Minibinder variants against a probable bacterial response regulator

The target was a probable two-component response regulator from bacteria, possibly a single domain of the protein. Its binding site combined a largely hydrophobic helical surface with neighbouring loops. All structures were computed, and every effect on binding came from calculation rather than experiment.

Target sequence: MKTRILYIENHPVFAASAQDVFLSDCEITVAPDMASVLAALESQRFDLALVDFDLDDCKGDEVTRVIRERFPQLKIIAASSHAQGNAKIQKAGADAVCGKMEFSKIREIIEQVLERPI

Starting minibinder, 70 residues: PTLQERHDALMAATDALAQVNETETIIRERKENGDDFDEGYYRRRLKRLKALYKEKVAEIQKVRDAYLAQ

Backbone model:
């Protein structure tokens, strides 16, 4: 039973590589913008979302607020390359932060947030 | 390509992106503050960093393609 992750990221090659390196045993759906995020959440079940700050049509804190309002059970981890973005996502309601430069910790943080092994 | 080689390519792209974001922040903050600064210097640096980022992303794709082919 694979952990199901919505990776909210506008760089698909980066997202695919991050999966290969850190999350190869997870089922990942990549969504680059608000419409794709909402479409994915309406069509599938996810255990958590990874949220980058800079997206194609919006910012990650905006996405986080929408998710918190409409999908309050979905766990959210801020996953930006810069601290200001991560702070804004956390303020918007993310459950944890794992910046891109600290992605070696991503599996540990996911397990803490889900309160179970991957 | 080894897991370490794939990891290193990903981290190089991440580092380049961080430098792009930092440079964009410097430009934005100095303009908002009304600072007199060499905007041309920072815009040229930003252009070089964005090119570097594209190069590192292409390297990710190259390493990933090689991994998937084996």
């Amino acid at each position: 039973m694979k952990t199901r992750i919505l990776y909210i990221e506008n760089h698909p090659v980066f997202a695919a590589s991050a999966q290969d390196v850190f999350l190869s045993d997870c089922e990942i759906t990549v969504a680059p913008d608000m419409a794709s995020v909402l479409a994915a959440l309406e069509s599938q079940r996810f255990d958590l979302a990874l949220v980058d700050f800079d997206l194609d049509d919006c910012k990650g804190d905006e996405v986080t607020r929408v998710i918190r309002e409409r999908f309050p059970q979905l766990k959210i981890i801020a996953a930006s390359s810069h601290a200001q973005g991560n702070a804004k996502i956390q303020k918007a309601g993310a459950d944890a932060v794992c910046g891109k430069m600290e992605f070696s910790k991503i599996r540990e943080i996911i397990e803490q947030v889900l309160e179970r092994p991957i | 390509p080894t897991l370490q080689e794939r990891h290193d390519a990903l981290m190089a792209a991440t580092d380049a992106l961080a430098q792009v974001n930092e440079t964009e922040t410097i430009i934005r903050e100095r303009k908002e503050n009304g600072d007199d600064f060499d905007e041309g210097y920072y815009r040229r640096r930003l252009k070089r960093l964005k090119a570097l980022y594209k190069e590192k992303v292409a390297e990710i794709q190259k390493v990933r393609d090689a991994y998937l082919a084996q």

Two binder helices met the target. From helix 1, Leu3, His7, Leu10, Met11 and Thr14 covered the target surface running from Phe14 to Phe22, while Leu17 and Asn21 reached the target loop bearing Ser81 and His82. Helix 2 lay against target His11, Val13, Ala16 and Asp20. Each trial was made from, and compared with, the incumbent, meaning the best design up to that point.

1. When the binder took on p.Arg64Pro, its predicted engagement with the target was severely impaired. Arg64, in helix 2, had rested against target Ala16 and formed a salt bridge with Asp20, whereas the variant could not be placed reliably on the target. Proline lacks both the charge and a backbone amide hydrogen, so it probably disturbed the helix as well as removing the contacts. The starting design remained the incumbent.

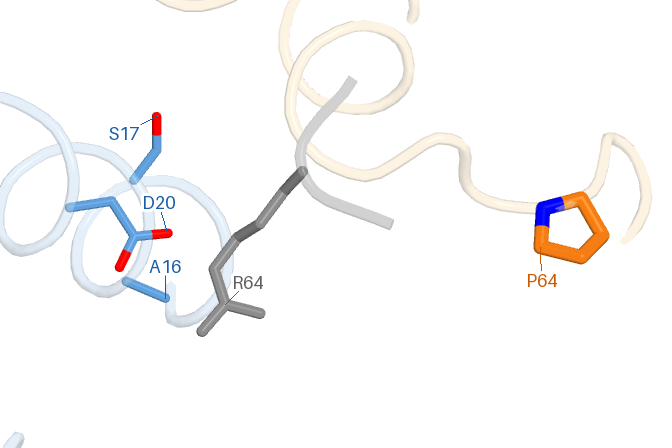
The p.Arg64Pro variant laid onto the earlier pose, with the old side chain in gray, the new one in orange and target Ala16, Ser17 and Asp20 in blue. Dashes in these pictures mark polar contacts in a single prediction; the text goes by what most predictions agree on, which may be fewer bonds.

2. The variant combining p.Leu3Val and p.Leu10Gly was predicted to bind far less tightly than the incumbent. In helix 1, Leu3 had touched target Val21, and Leu10 had sat among target Phe14, Ser17, Ala18, Val21 and Phe22. No dependable bound arrangement emerged. Glycine would leave that hydrophobic patch uncovered and favors helices poorly, although the trial did not separate the two mutations. Neither was kept.

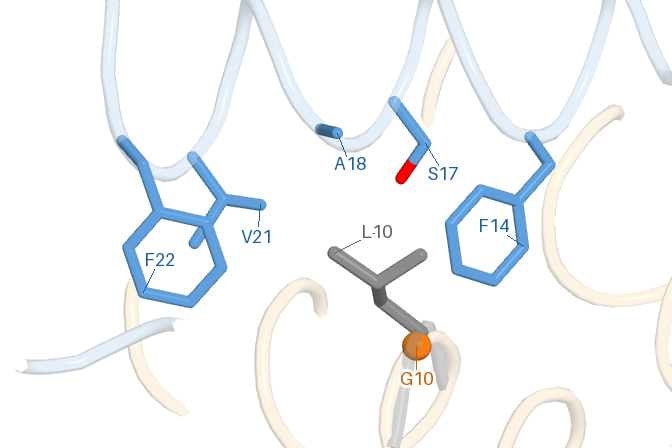
The p.Leu10Gly mutation, laid onto the earlier pose, with target Phe14, Ser17, Ala18, Val21 and Phe22.

3. The modelled interaction with the target benefited greatly from p.Ile60Leu. In helix 2, isoleucine had contacted target Val13, and leucine reached Ser17 as well. Elsewhere, binder Arg6 gained a salt bridge to target Asp20, while binder Thr14 lost contact with target Phe14. Leucine branches farther from the backbone and suits helices better, which may have let the binder settle more favorably. This variant became the incumbent.

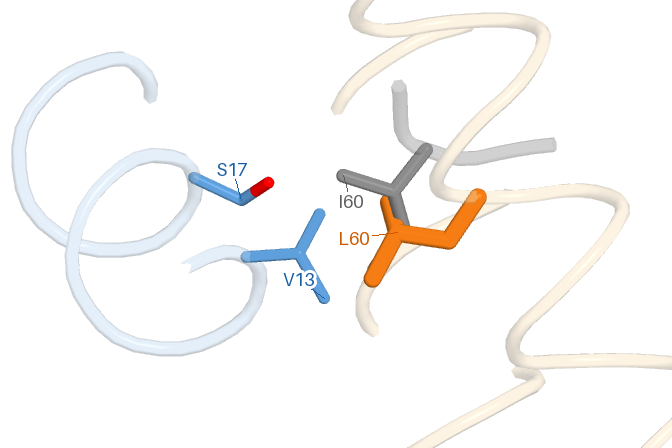
The p.Ile60Leu mutation beside target Val13 and Ser17.

4. Set against the incumbent, the variant with p.Arg6Gln and p.Arg64Glu was a much weaker predicted binder. Binder Arg6 had paired with target Asp20, and Arg64 had leaned on target Ala16. The variant had no trustworthy placement. Removing two positive charges and adding a negative one near Asp20 plausibly spoiled the electrostatic match, but the share due to each mutation was unresolved. Both were discarded.

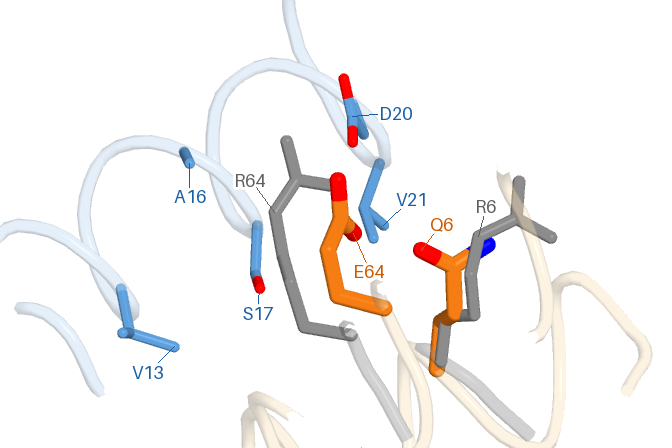
The p.Arg6Gln and p.Arg64Glu mutations with target Val13, Ala16, Ser17, Asp20 and Val21.

5. For p.Gln61Glu, the computed outcome was binding about on par with the incumbent. Either side chain at this helix 2 position lay against target Val13. Their similar shapes probably preserved a contact that depended little on charge. The incumbent kept Gln61.

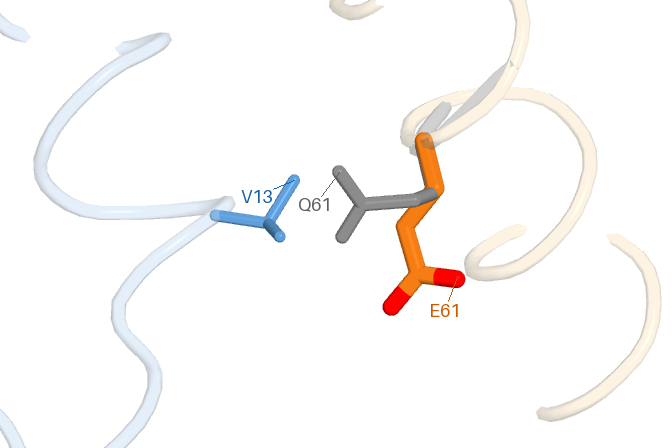
The p.Gln61Glu mutation next to target Val13.

6. When the binder took on p.Arg64Lys, its expected engagement was impaired. Lysine retained both the positive charge and the contact with target Ala16, so the contacts did not explain the decline. Charge alone was apparently insufficient here, and Arg64 stayed.

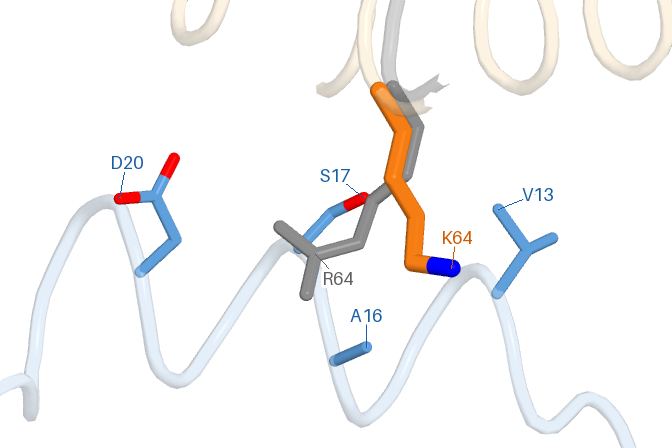
The p.Arg64Lys mutation with target Val13, Ala16, Ser17 and Asp20.

7. Taken alone, p.Tyr67Phe gave a variant predicted to bind about as tightly as the incumbent. Near the end of helix 2, both rings only grazed target Asp20, suggesting that the tyrosine hydroxyl contributed little. The mutation was not carried forward.

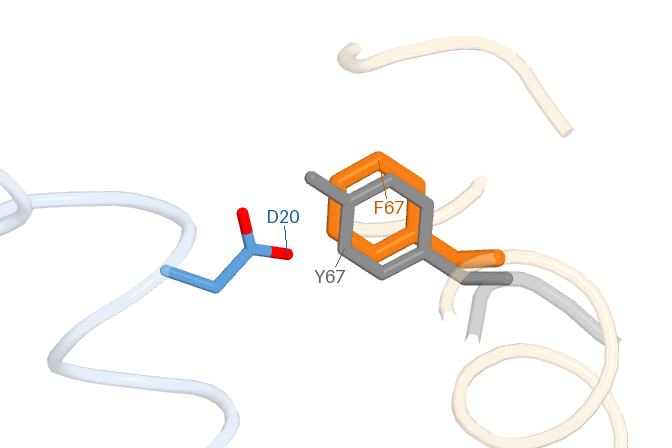
The p.Tyr67Phe mutation near target Asp20.

8. With p.Leu10Gln, the modelled interaction suffered badly. Glutamine formed hydrogen bonds to target Ser17 and the backbone of Ala18, but gave up leucine's packing against Phe14, Val21 and Phe22. The salt bridge from binder Arg6 to target Asp20 also disappeared, and other contacts shifted along helix 1. The new hydrogen bonds apparently could not repay the loss of hydrophobic burial, and Leu10 was retained.

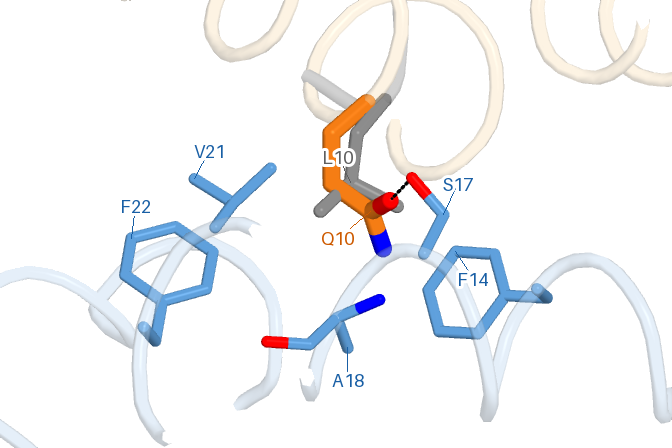
The p.Leu10Gln mutation among target Phe14, Ser17, Ala18, Val21 and Phe22.

9. The p.Arg64Phe variant, set against the incumbent, was a roughly equivalent predicted binder. Arginine had contacted target Ala16, while the ring spread over Val13, Ala16, Ser17 and Asp20. Positive charge was therefore dispensable at this position. Given the lysine result, a broad, flat end group, which arginine and phenylalanine share, may have mattered more. The incumbent was unchanged.

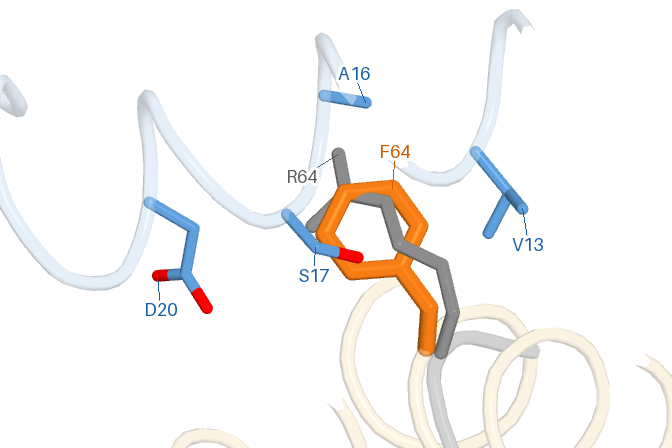
The p.Arg64Phe mutation with target Val13, Ala16, Ser17 and Asp20.

10. For p.Arg6Glu with p.Glu29Asp, the computed outcome was far looser binding. Binder Glu6 hydrogen-bonded to target Ser17 and touched Val21, but put a negative charge beside Asp20, where the salt bridge had been. Binder Leu10 lost target Val21 and Phe22, and binder position 29, farther along helix 1, lost its faint contact with target Gln84. Repulsion from Asp20 was a plausible cause, though the paired mutations left this uncertain. Neither was adopted.

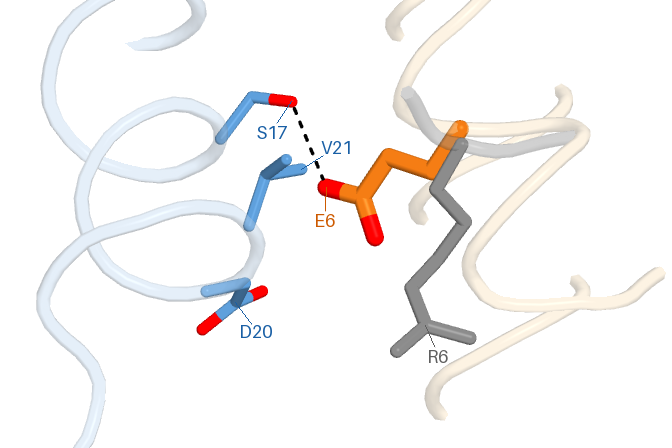
The p.Arg6Glu mutation with target Ser17, Asp20 and Val21.

11. Once the binder carried p.Leu10Thr, its predicted engagement was greatly impaired. Leucine's seat between target Phe14 and Phe22 gave way to a complex too uncertain to interpret. Threonine is shorter, polar and branched near the backbone. Together with the glycine and glutamine variants, it suggested that this position needed a sizeable nonpolar side chain. Leu10 stayed.

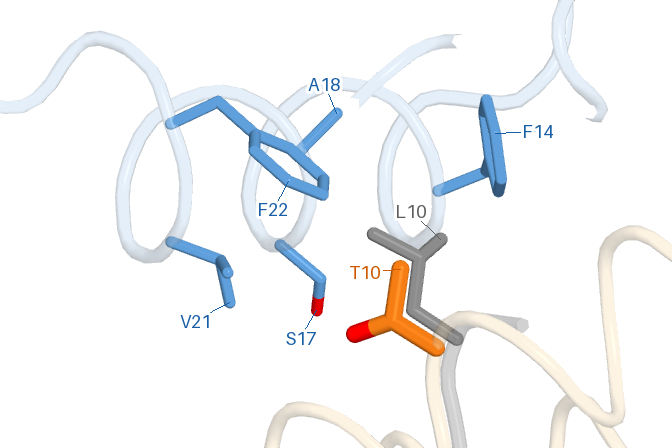
The p.Leu10Thr mutation with target Phe14, Ser17, Ala18, Val21 and Phe22.

12. On its own, p.Asp15Asn was expected to leave binding about as tight as the incumbent's. This helix 1 residue touched Met101, in a target loop, as either the acid or the amide. Methionine offers no charged partner, which probably explained why neutralizing the aspartate mattered little. Asp15 was retained.

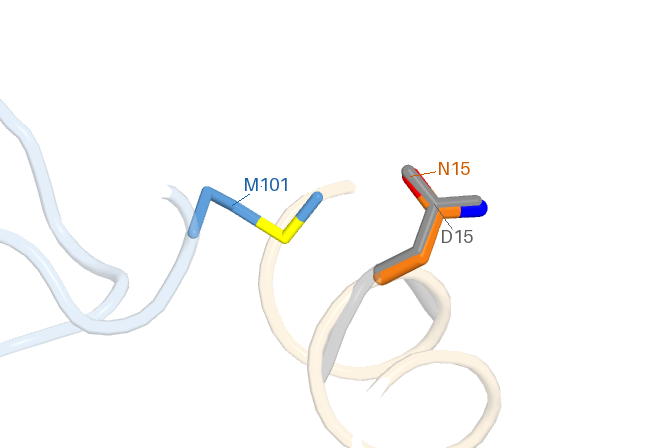
The p.Asp15Asn mutation beside target Met101.

13. The modelled interaction was essentially unaffected by p.Asp15His. The larger ring met target Met101 as aspartate had and found no further partner, suggesting tolerance of size as well as charge. The incumbent stood.

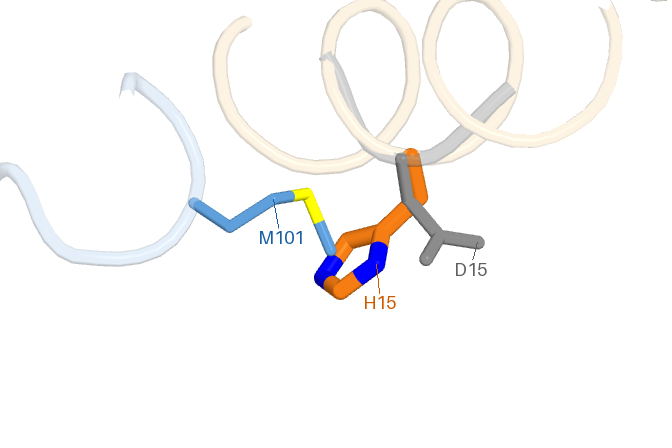
The p.Asp15His mutation beside target Met101.

14. Compared with the incumbent, the p.Arg6Ala variant was a far weaker predicted binder. Alanine could not reproduce arginine's salt bridge to target Asp20, and no convincing complex was obtained. This trial isolated position 6, showing that losing the arginine was costly even without introducing a repelling charge. Arg6 was kept.

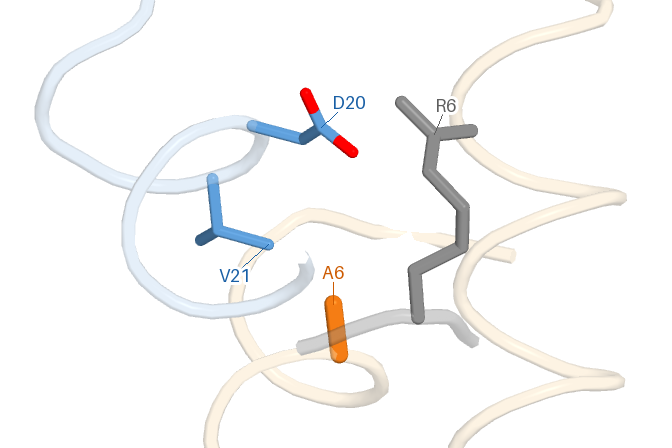
The p.Arg6Ala mutation with target Asp20 and Val21.

15. For p.Asn21Tyr with p.Thr25Asp, the computed outcome was tighter binding. In helix 1, Asn21 had hydrogen-bonded to target Ser81 and touched His82. Tyrosine instead hydrogen-bonded to Asp54 and lay against all three loop residues. Binder Thr25 had only skimmed target His82 and Gln84, whereas aspartate packed against both and hydrogen-bonded to His82. Binder Tyr67 also settled against target Asp20. Fuller coverage of the polar region probably helped, and both mutations entered the incumbent.

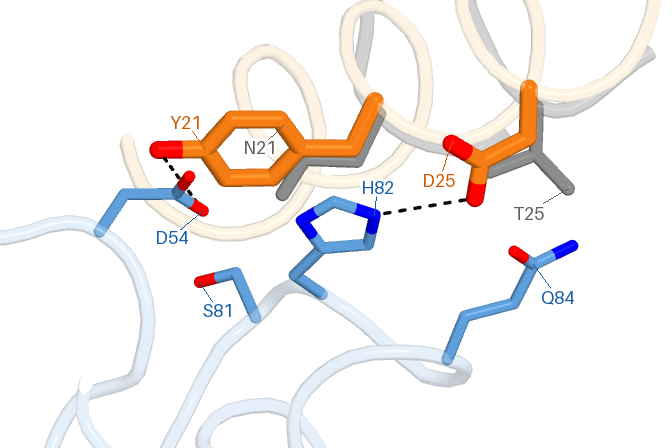
The p.Asn21Tyr and p.Thr25Asp mutations with target Asp54, Ser81, His82 and Gln84.

16. Taken together, p.Asp15Trp and p.Gln61Met gave a variant predicted to bind about as tightly as the incumbent. Binder position 15 still met target Met101 and position 61 still met target Val13, while binder Tyr67 lost its packing against target Asp20. The more hydrophobic side chains found no new partners, consistent with the earlier tolerance at both positions. Neither was kept.

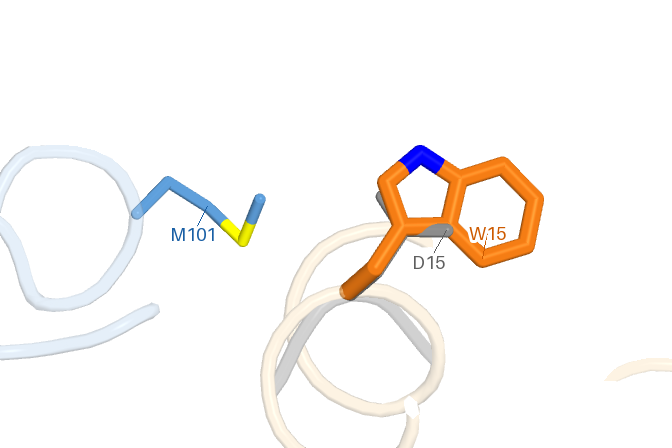
The p.Asp15Trp mutation beside target Met101.

17. The modelled interaction benefited from p.Thr14Trp. In helix 1, threonine had touched target Lys100 and Met101. Tryptophan kept Lys100, left Met101 and reached target Phe14, Ala18 and Phe103. Binder Val57 and Leu60 also gained contact with target Phe14, although binder Leu10 lost target Val21. The large indole probably filled hydrophobic space that threonine had left open. This variant became the incumbent.

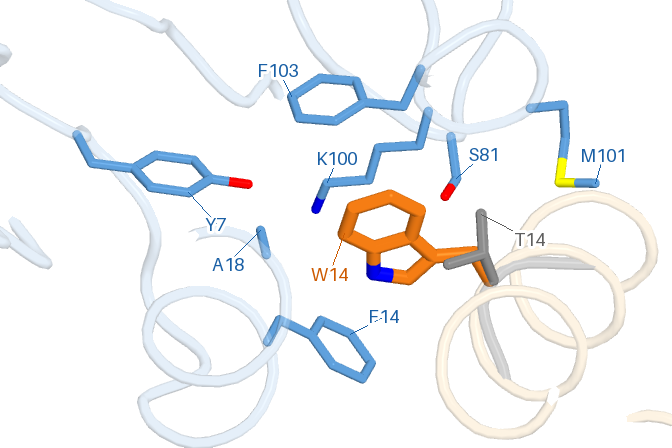
The p.Thr14Trp mutation with target Tyr7, Phe14, Ala18, Ser81, Lys100, Met101 and Phe103.

18. The p.Tyr21Asn variant, set against the incumbent, was a roughly equivalent predicted binder. Tyrosine had been packed against target Asp54, Ser81 and His82. The restored asparagine hydrogen-bonded to Ser81 and touched His82, while binder Ala18 lost contact with target Ser81. This hinted that binder Asp25 had supplied much of the gain in trial 15, though the comparison was now made with Trp14 present. Tyr21 remained.

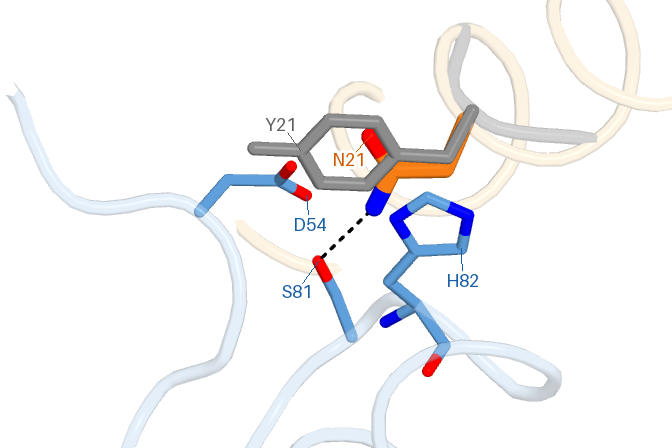
The p.Tyr21Asn mutation with target Asp54, Ser81 and His82.

The best design overall came from trial 17 and carried p.Thr14Trp, p.Asn21Tyr, p.Thr25Asp and p.Ile60Leu. Its predicted binding was far better than that of the starting design, and its interface was modelled with confidence.

Final sequence: PTLQERHDALMAAWDALAQVYETEDIIRERKENGDDFDEGYYRRRLKRLKALYKEKVAELQKVRDAYLAQ

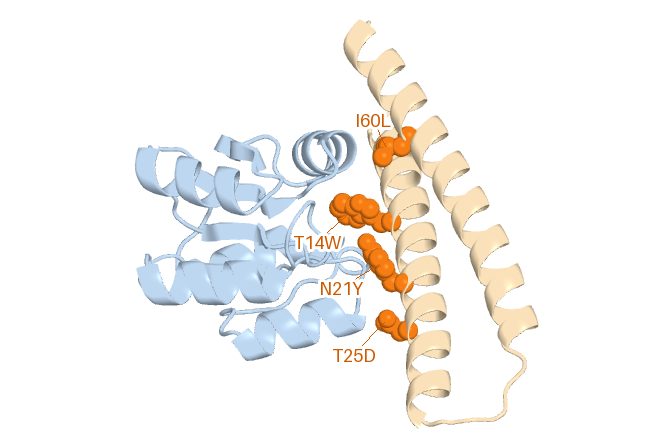
The whole final complex, with the target in pale blue, the binder in pale orange and side chains differing from the start as orange spheres.

The predictions favored a hydrophobic centre built around target Phe14: leucine at binder position 10, a large aromatic such as tryptophan at 14, and leucine rather than isoleucine at 60. On one flank they favored binder Arg6 opposite target Asp20. On the other they favored binder Asp25 against target His82 and Gln84, accompanied by either tyrosine or asparagine at binder position 21. Binder position 64 accepted arginine or phenylalanine, while 15, 61 and 67 tolerated the substitutions tried. The changes to avoid, by these predictions, were small or polar residues at position 10, loss or reversal of the positive charge at 6, and proline or lysine at 64, where glutamate was also suspect.